Designing an antibody Fv against an acyl carrier protein

A leucine on one of the target's helices stood at the centre of this site, touched by both antibody chains and surrounded by a mix of nonpolar and charged residues. The target was the acyl carrier protein of Aquibium sp. ELW1220. All structures and binding outcomes described here were predicted by computer, not measured.

Target sequence: MGIPADQARAIVVAAIHDVTGLPPLRIAPDRKLVEDLGLDPLDFLRVVQLVEEHADIRLDDTTVAGVVTVDDLARLLLSP

Starting Fv, with each chain numbered sequentially: VH: EVQLQQSGPELVKPGASVKISCKTSGYTYTDYIDYWVKQSLGKSLEWIGGNLSDSGYTTYKQFFKGKATLTVDKSSSTAYMELRSLTSEDSAVYYCARLTREGKSVLTFWGQGTSVTVSS VL: DIVMTQSQKFMSTSVGDRVSVTCKSSQNVLKNLAWYQQKPGQSPKALIYSASNRASGVPDHFTGSGSGTDFTLTISNVQSADLAEYFCQQLYNIDFTFGGGTKLEIK

Folding the sequences together gives this model.
């Protein structure tokens, strides 16, 4: 049971905003979490936790390890 | 200075379980990841899984799901790893480690290691 | 998984020499790379974080360099106390994989 795409993006953007303080306009779908948005490993894990909580899902560690962009993380919520 | 003190060596029989403790002392960071590493004789270091400090959120490497259980007692600043259904392949030195922020970077502090020997 | 490769498993050198330990990642990890020293019978000790920053108390004859996929730990003016195994670790994402290690032997 998947989440609508616009809702998935909103969840991810809110999580990244909460962790980094970056304004939502800076958290574009093509932005790379580490390279562009500056997430360190603690930030990355906290974003994953918040996304799981808000979407009420569990993300597989191997799938999460492949995430590079904001949109990559949002897509995981479309196909749990 | 951050120090991680692990519980002592374990000699156990196949099928048993062990629970290793890792007590942290010294300067305390607010955000960190406590994680565990396996080092088999003559082999590299394998990351097992970790806990995010503020929430206790836990993640595991797929290979170690079902083998390891990670818990934290924040009141005593102690992390635990339980290894169950032990076999000879679980014989190794197990390290706890703490990943902390150092400026805009991250830095890891290591425990002294806990030797686990599984013998028939 | 991000695979970290240390192509040289063993290196032999003499006191006063300069050696370079290499580490390659299977994908771009930027500068999210740490180096550890593990002396015989001891736990790993952080040497370098963020590819090039020395950890507190680490002598300046240890130098980290590189970014992206190719990383080097350089030990200049090698000393007998540098007898150890050296590991790299990527810290780009949550799986935190290690290189296979390079054992430095000193004649």
């Amino acid at each position: 049971m998947g989440i609508p795409a616009d809702q998935a993006r909103a969840i991810v953007v809110a999580a990244i905003h909460d962790v980094t303080g970056l304004p939502p306009l800076r958290i574009a779908p093509d932005r790379k979490l580490v390279e562009d948005l500056g997430l360190d490993p603690l930030d990355f894990l906290r974003v994953v936790q918040l996304v799981e909580e808000h979407a009420d899902i569990r993300l597989d560690d191997t799938t999460v390890a492949g995430v590079v962009t904001v949109d990559d993380l949002a897509r995981l919520l479309l196909s749990p | 200075e951050v120090q991680l003190q692990q519980s002592g060596p374990e000699l156990v029989k196949p099928g048993a379980s062990v629970k290793i403790s890792c007590k942290t002392s010294g300067y305390t960071y607010t955000d960190y990841i406590d994680y565990w590493v396996k080092q088999s004789l003559g082999k590299s270091l394998e990351w097992i899984g970790g806990n995010l400090s503020d929430s206790g959120y836990t993640t595991y490497k797929q290979f170690f799901k079902g083998k390891a259980t990670l818990t934290v007692d924040k009141s005593s600043s102690t992390a635990y790893m339980e290894l169950r259904s032990l076999t000879s392949e679980d014989s190794a030195v197990y390290y706890c480690a703490r990943l902390t922020r150092e400026g805009k970077s991250v830095l890891t502090f290591w425990g002294q290691g806990t030797s686990v020997t599984v013998s028939s | 998984d991000i695979v970290m490769t240390q192509s040289q498993k063993f290196m032999s050198t003499s006191v006063g020499d300069r050696v370079s330990v290499t580490c390659k990642s299977s994908q771009n990890v930027l500068k999210n790379l740490a180096w550890y020293q593990q002396k015989p019978g001891q736990s790993p000790k952080a040497l370098i974080y963020s590819a090039s920053n020395r950890a507190s108390g680490v002598p300046d004859h240890f130098t980290g360099s590189g970014s992206g996929t190719d990383f080097t730990l350089t030990i200049s003016n090698v000393q007998s106390a540098d007898l150890a195994e050296y590991f790299c670790q990527q810290l780009y994402n949550i799986d935190f994989t290690f290189g296979g290690g390079t054992k430095l032997e000193i004649k």

That leucine, target L45, lay against heavy-chain I33, L52, Y57 and T59 and light-chain I94. Target P41 and L42 extended the nonpolar patch. Beside it, heavy-chain R101 paired with target D40 and D43, and heavy-chain D54 with target R46.

The first design made the heavy-chain swap Y57F. The tyrosine had rested on target L45, Q49 and E52 and donated a hydrogen bond to E52. The design ranked better than the start. Phenylalanine gave up that bond but kept those neighbours and added target V48. Elsewhere, heavy-chain I33 reached target P41, a backbone hydrogen bond to target D61 passed from heavy-chain Q62 to Y60, and the light chain lost some packing. This stretch of helix probably suited a plain ring more than it needed the hydroxyl. Y57F was carried forward in the best design so far.

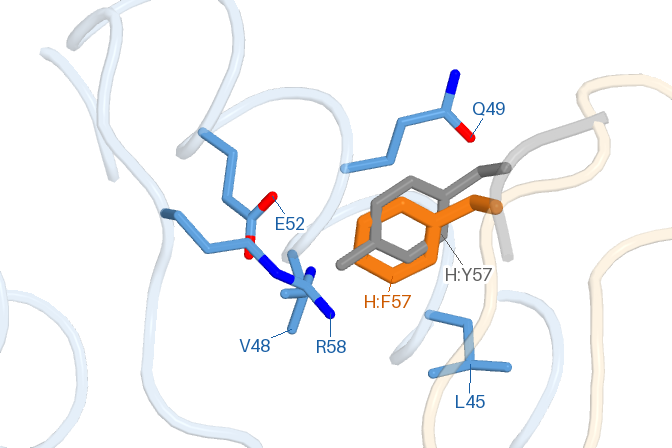
Heavy-chain Y57F, with the old side chain in gray, the new one in orange, and target L45, V48, Q49, E52 and R58 in blue. The close-ups each come from a single predicted structure, whose polar contacts are dashed; the text counts only contacts that most of the models share.

Heavy-chain L52F enlarged a leucine that sat against target L45 and R46. Predicted affinity was far lower than for the best design so far. The complex could not be modelled with confidence, so new contacts were unknown, but a rigid ring may have been too bulky here.

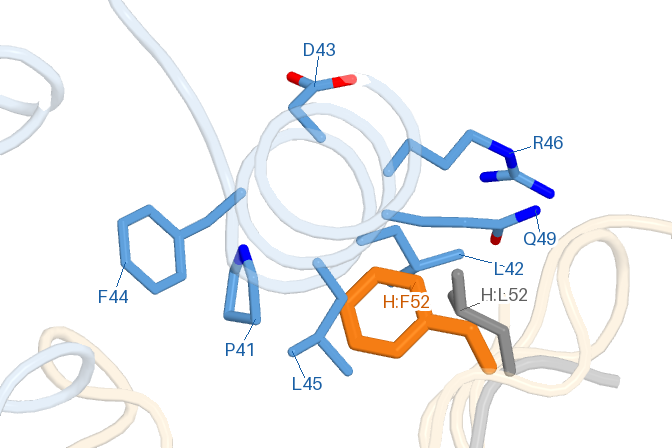
Heavy-chain L52F, overlaid on the earlier pose near target L42, L45, R46 and Q49.

Heavy-chain T58Y+R101K came with light-chain N93W+F96Y. In the heavy chain, T58 had made a backbone hydrogen bond to target R58, and R101 had bridged target D40 and D43. In the light chain, N93 had bonded to the backbone of target A65, and F96 had touched target P41. This design ranked far worse and had no reliable placement. Lysine may span two carboxylates less well than arginine, though its effect was not isolated.

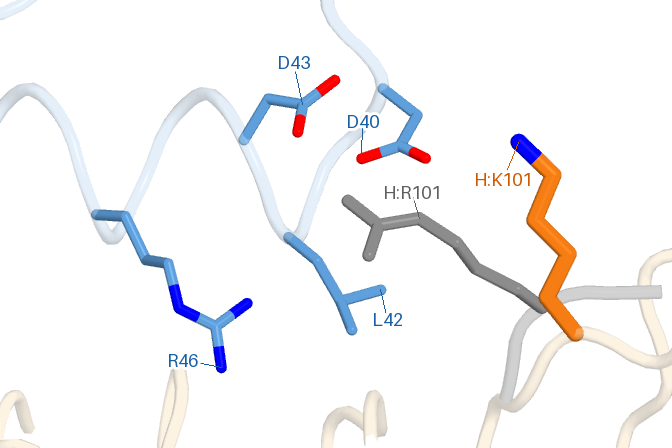
Heavy-chain R101K, superimposed on the earlier pose with target D40, L42, D43 and R46.

Another design joined heavy-chain L99V to light-chain N93I+D95F+F96Y. The leucine had covered target P41 and L42, the asparagine and aspartate had met target A65, the latter only faintly, and the phenylalanine had leaned on target P41. Binding was predicted to be much weaker. Light-chain F95 spread over target D61, T62 and A65, light-chain I93 traded a hydrogen bond for packing, and light-chain Y96 stayed on target P41. Heavy-chain V99 only grazed target L42, and heavy-chain K65 lost its salt bridge to target D60. Extra packing at the edge apparently could not repay such losses.

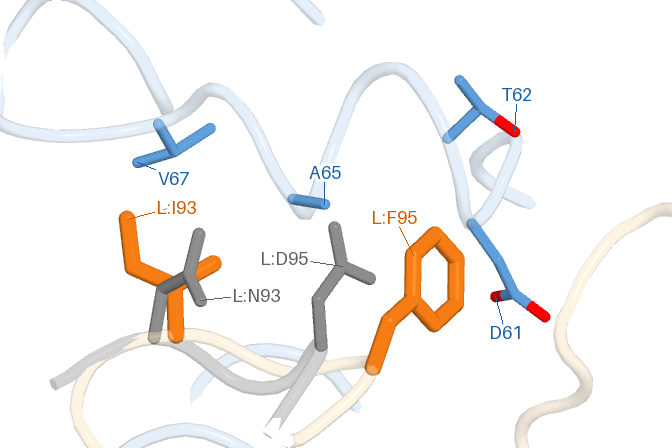
Light-chain N93I+D95F beside target D61, T62, A65 and V67.

Heavy-chain L52V+S55L+R101W was combined with light-chain N93F. Besides shortening the leucine on target L45 and R46, this replaced the polar partners of target Q49, D40, D43 and A65. The result ranked far worse, and its binding geometry was uncertain. Hydrophobic replacements would be expected to leave those polar groups poorly satisfied.

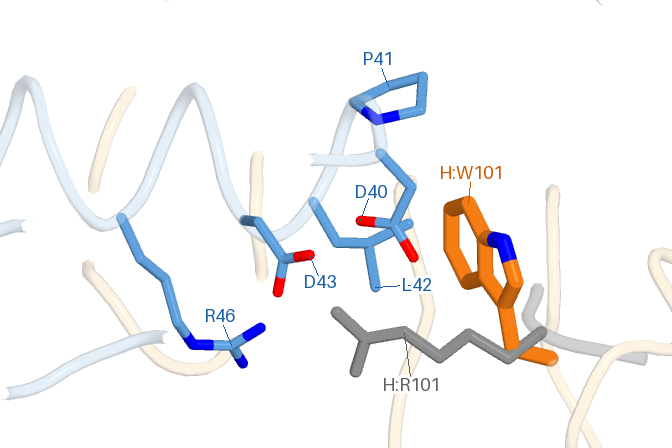
Heavy-chain R101W, laid over the earlier pose near target D40, L42, D43 and R46.

Heavy-chain L52V was then tried alone, again at the contact with target L45 and R46. Predicted affinity fell sharply, and no dependable complex emerged, so this swap was damaging even without its former companions. With both valine and phenylalanine faring badly, the position seemed to need leucine's particular reach and shape.

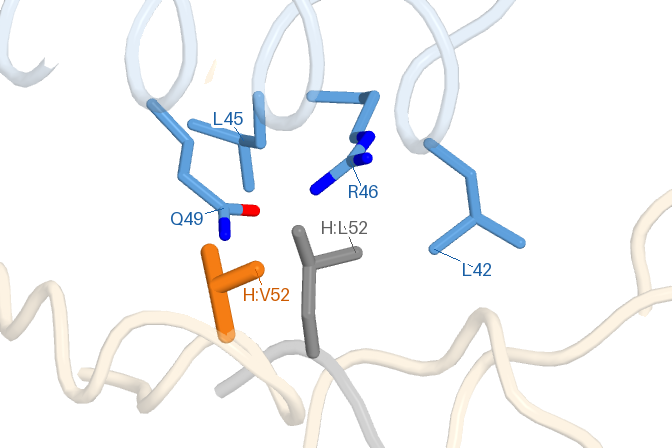
Heavy-chain L52V with target L42, L45, R46 and Q49.

In heavy-chain I33K+S55L+L99M+V106S, the original isoleucine and leucine had shared target P41 and L42, with the isoleucine also on L45. The serine had bonded to target Q49, and the valine had touched target D40. The design was predicted to bind far more weakly, with no trustworthy structure. Burying a lysine against the nonpolar patch was one plausible cause.

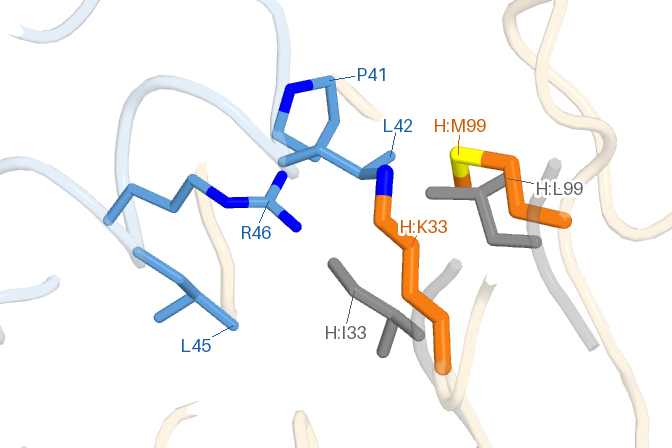
Heavy-chain I33K+L99M, overlaid on the earlier pose with target P41, L42, L45 and R46.

Light-chain L30P altered a CDR-L1 residue that lay against target E35. It ranked worse. Proline touched both target V34 and E35, and the light chain gained packing on target P41 and A65. However, heavy-chain I33 left target P41, and heavy-chain Y60 and K65 lost their polar links to target D61 and D60, respectively. Proline restricts the backbone and may have shifted the Fv at the heavy chain's expense.

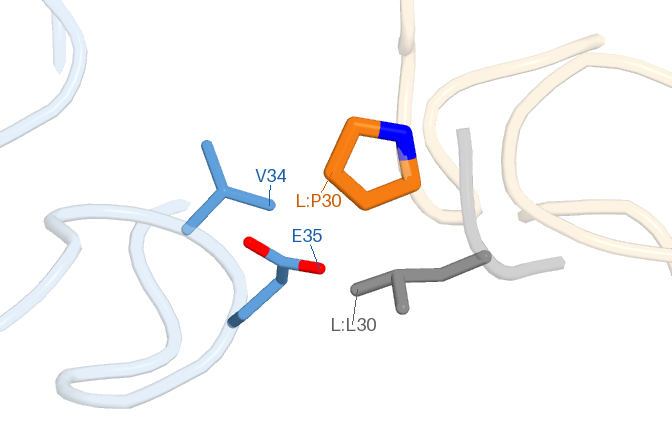
Light-chain L30P next to target V34 and E35.

The next design carried heavy-chain T30I+D31Y+I33V+R101L. The threonine had no steady partner, the aspartate had paired with target R46, the isoleucine had covered the nonpolar patch, and the arginine had paired with target D40 and D43. Predicted affinity was much lower. No placement was convincing, but removing salt bridges of both polarities offered a likely explanation.

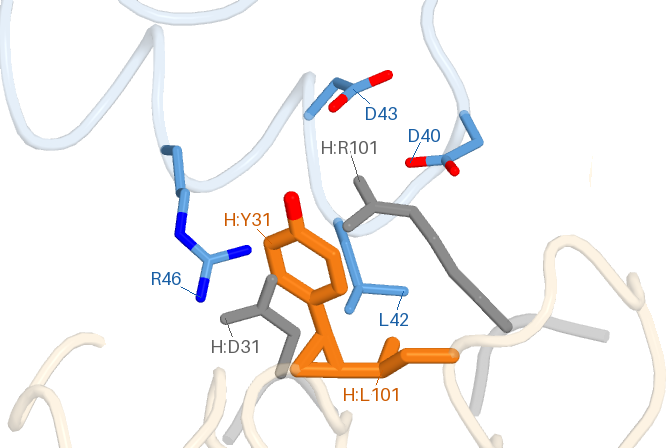
Heavy-chain D31Y+R101L, superimposed on the earlier pose beside target D40, L42, D43 and R46.

Heavy-chain D31Y+F57L+T59K+R101Y changed the same two charged residues, along with the ring on target L45, V48, Q49 and E52 and the threonine on target L45. It ranked far worse than the best design so far and gave no reliable contacts. Tyrosine cannot form salt bridges, and leucine offers less surface than phenylalanine, so either change could have contributed.

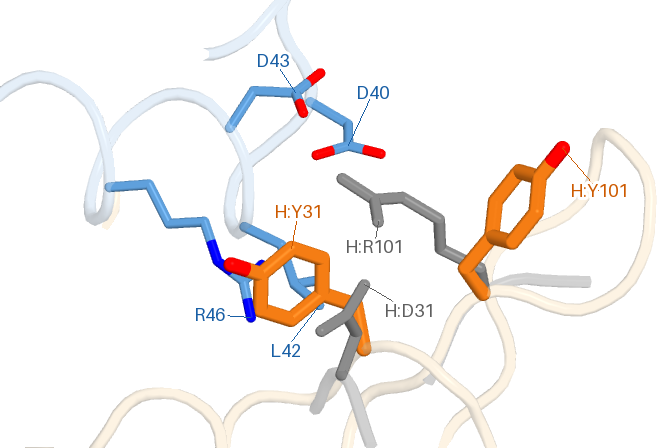
Heavy-chain D31Y+R101Y, set on the earlier pose with target D40, L42, D43 and R46.

Heavy-chain T30K placed a charge at a CDR-H1 position with no steady target contact. Modelled binding was far weaker. The lysine found no partner either. Heavy-chain S53 gained a hydrogen bond to target R46, while heavy-chain I33 lost target P41 and heavy-chain F57 lost target E52. These small shifts did not readily explain so large a drop.

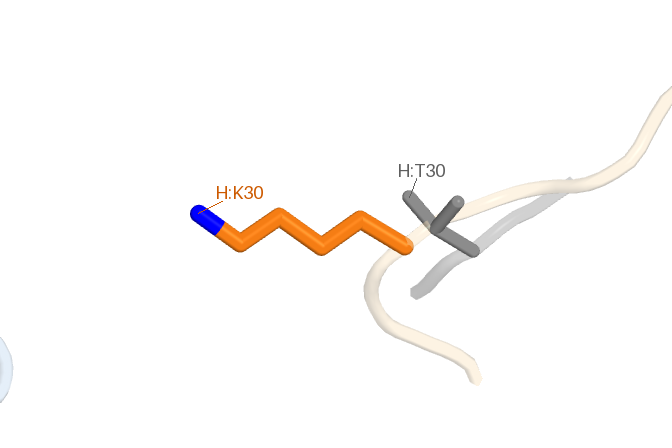
Heavy-chain T30K, with no target residue near enough to be drawn.

Heavy-chain Y32K+I33V+T58V was paired with light-chain I94V. In the heavy chain, Y32 had brushed target L42, I33 had covered the nonpolar patch, and T58 had bonded to target R58. Light-chain I94 had contacted target F44, L45 and A65. The design ranked far worse and could not be placed with confidence. Trimming two isoleucines around target L45 may have loosened the core.

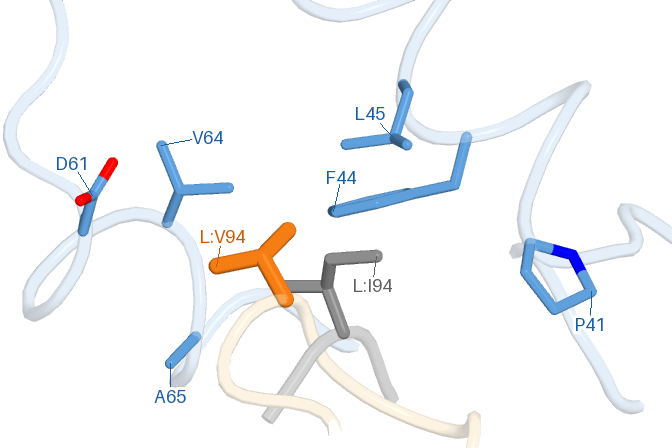
Light-chain I94V among target P41, F44, L45, D61, V64 and A65.

Heavy-chain T30I+I33T went together with light-chain L91I+Y92A. Of the heavy-chain pair, only I33 had steadily touched the target. Light-chain L91 had skimmed target P41, and light-chain Y92 had lain on target V34 and E35, hydrogen bonding to the latter. Predicted affinity dropped steeply, leaving the geometry unresolved. Losing the tyrosine and making the core more polar were both reasonable suspects.

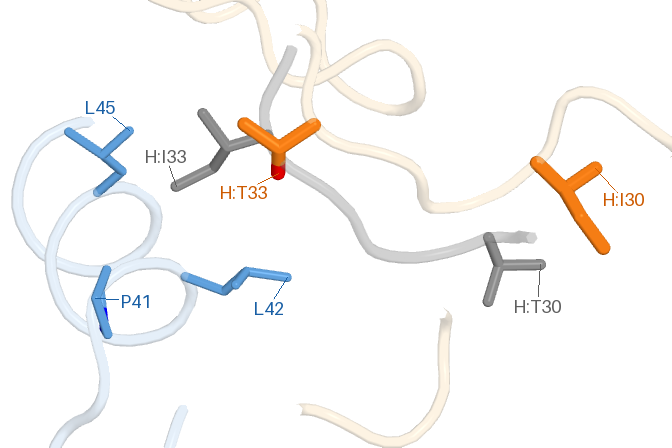
Heavy-chain T30I+I33T, overlaid on the earlier pose near target P41, L42 and L45.

Light-chain F96L replaced the aromatic ring that rested on target P41. This single swap was predicted to bind much more weakly, and no credible complex was obtained. Aromatic faces stack well on proline rings, an interaction that leucine probably could not reproduce.

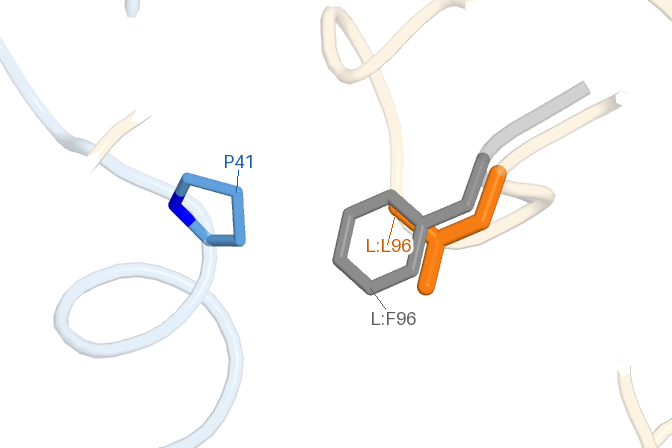
Light-chain F96L beside target P41.

Heavy-chain Y32M changed a residue in only glancing contact with target L42. It ranked far worse, without a dependable structure. So slight a contact did not account for the result, although the tyrosine may have helped to shape CDR-H1.

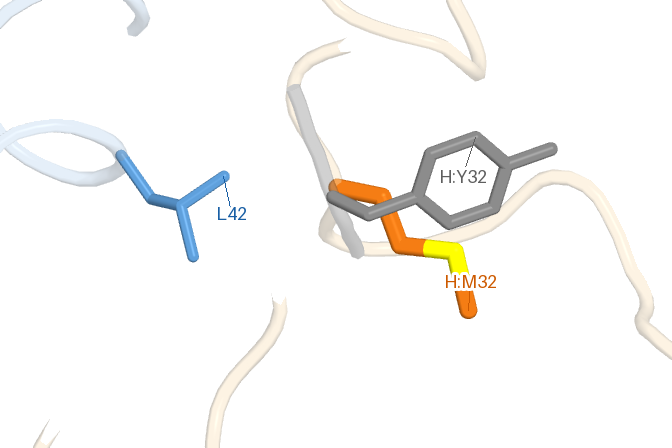
Heavy-chain Y32M beside target L42.

Heavy-chain D54Y+F57M+T58S+V106S altered, in order, a salt bridge to target R46, the ring over target L45 and V48, a backbone partner of target R58 and a contact with target D40. Computed affinity was far lower, and the new contacts could not be established. Losing both a charge and a ring from CDR-H2 may have been responsible. The best design so far still carried only heavy-chain Y57F.

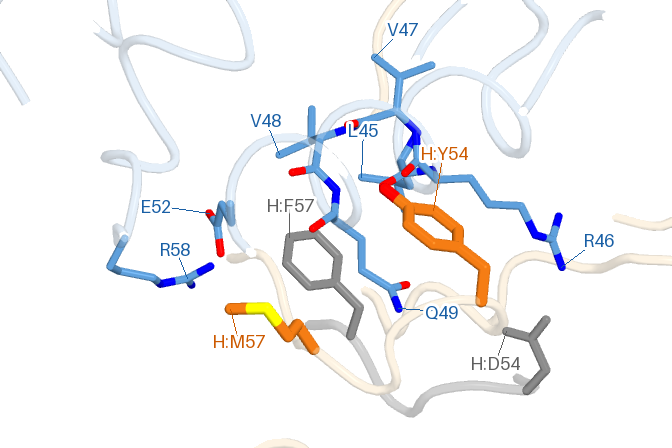
Heavy-chain D54Y+F57M, laid over the earlier pose near target L45, R46, V48, Q49 and E52.

In heavy-chain D54E+T59R+L99Y+T100V, the aspartate had paired with target R46, the first threonine had touched target L45, the leucine had covered target P41 and L42, and the second threonine had no steady partner. This design was predicted to bind more tightly. Heavy-chain E54 kept the salt bridge, while heavy-chain R59 lay along target L45, D61 and V64 and formed a new salt bridge with D61. Heavy-chain Y99 touched only target P41, and heavy-chain V100 made no steady contact. Heavy-chain R101 moved its packing from target L42 to D40, and light-chain I94 lost target F44 and A65.

The new arginine offered an attractive explanation, since its long aliphatic stem can cover nonpolar surface while its tip reaches an acid. No swap was tested alone, however, so the credit belonged to the set. All four were carried forward in the best design so far.

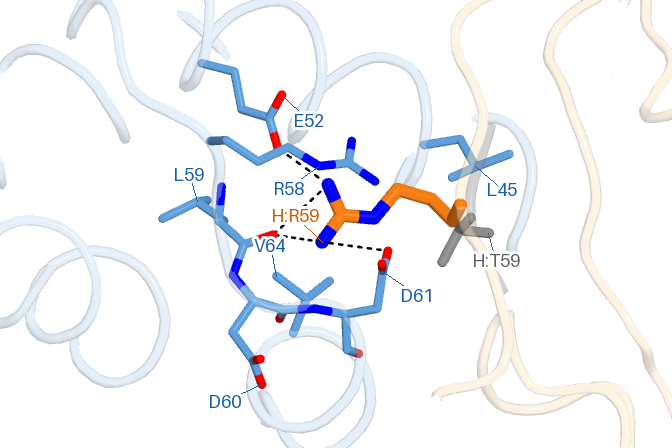
Heavy-chain T59R with target L45, R58, D60, D61 and V64.

On that background came heavy-chain I33L+F57Y+R59T+R101K, which included two returns to starting residues. The isoleucine had covered target P41, L42 and L45, the phenylalanine had reached target L45 and V48 among others, and the arginines had paired with target D61 and with target D40 and D43. The design ranked far worse. Heavy-chain L33 and T59 each touched only target L45. Heavy-chain Y57 regained its bond to target E52 but left L45 and V48, and heavy-chain K101 held target D40 without D43. Despite some packing gained elsewhere, thinner core coverage and lost salt bridges probably acted together.

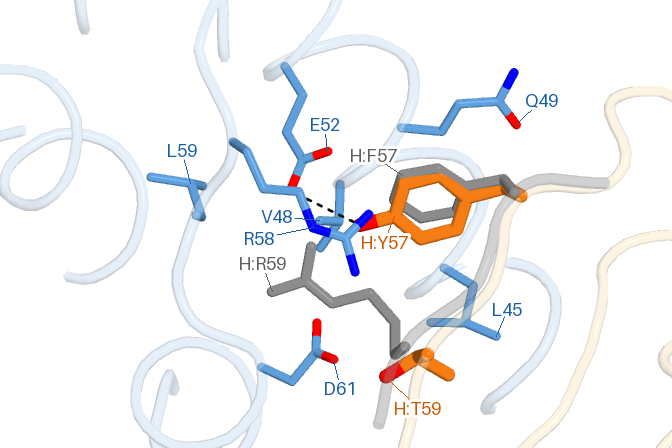
Heavy-chain F57Y+R59T with target L45, V48, Q49, E52, R58 and D61.

The best design overall carried heavy-chain D54E+Y57F+T59R+L99Y+T100V and an unchanged light chain. It ranked far better than the start, and its interface was predicted with moderate confidence.

Final sequence: VH: EVQLQQSGPELVKPGASVKISCKTSGYTYTDYIDYWVKQSLGKSLEWIGGNLSESGFTRYKQFFKGKATLTVDKSSSTAYMELRSLTSEDSAVYYCARYVREGKSVLTFWGQGTSVTVSS VL: DIVMTQSQKFMSTSVGDRVSVTCKSSQNVLKNLAWYQQKPGQSPKALIYSASNRASGVPDHFTGSGSGTDFTLTISNVQSADLAEYFCQQLYNIDFTFGGGTKLEIK

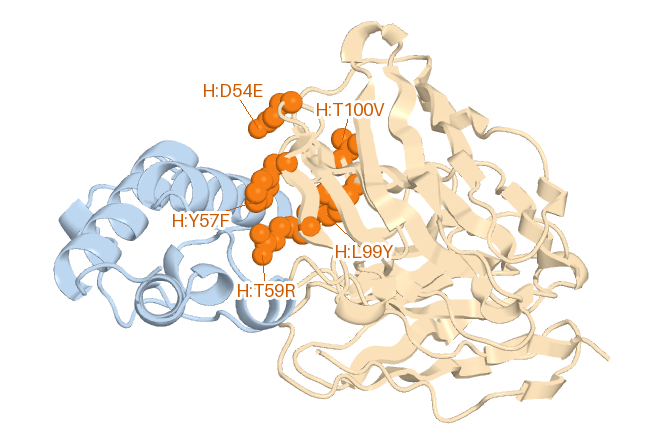
The whole final complex, with the target in pale blue, the binder in pale orange and side chains that differ from the start as orange spheres.

The predictions favored closely fitted nonpolar side chains over target P41, L42, L45 and V48. Single swaps supported leucine at heavy-chain 52 and phenylalanine at heavy-chain 57 and light-chain 96. Isoleucine at heavy-chain 33 and light-chain 94 had less direct support, from contacts and combined swaps, and tyrosine was accommodated at heavy-chain 99.

Around that core, on similarly indirect evidence, they favored complementary polar groups. These were arginine at heavy-chain 101 for target D40 and D43, arginine at heavy-chain 59 for target D61, and acids at heavy-chain 31 and 54 for target R46, with heavy-chain S55 and light-chain Y92 hydrogen bonding to target Q49 and E35. They disfavored resizing heavy-chain L52, proline at light-chain 30, and combinations that put polar residues in the core or replaced salt bridges with uncharged bulk. They also favored retaining heavy-chain T30 and Y32, where single swaps greatly lowered predicted affinity despite little or no contact with the target.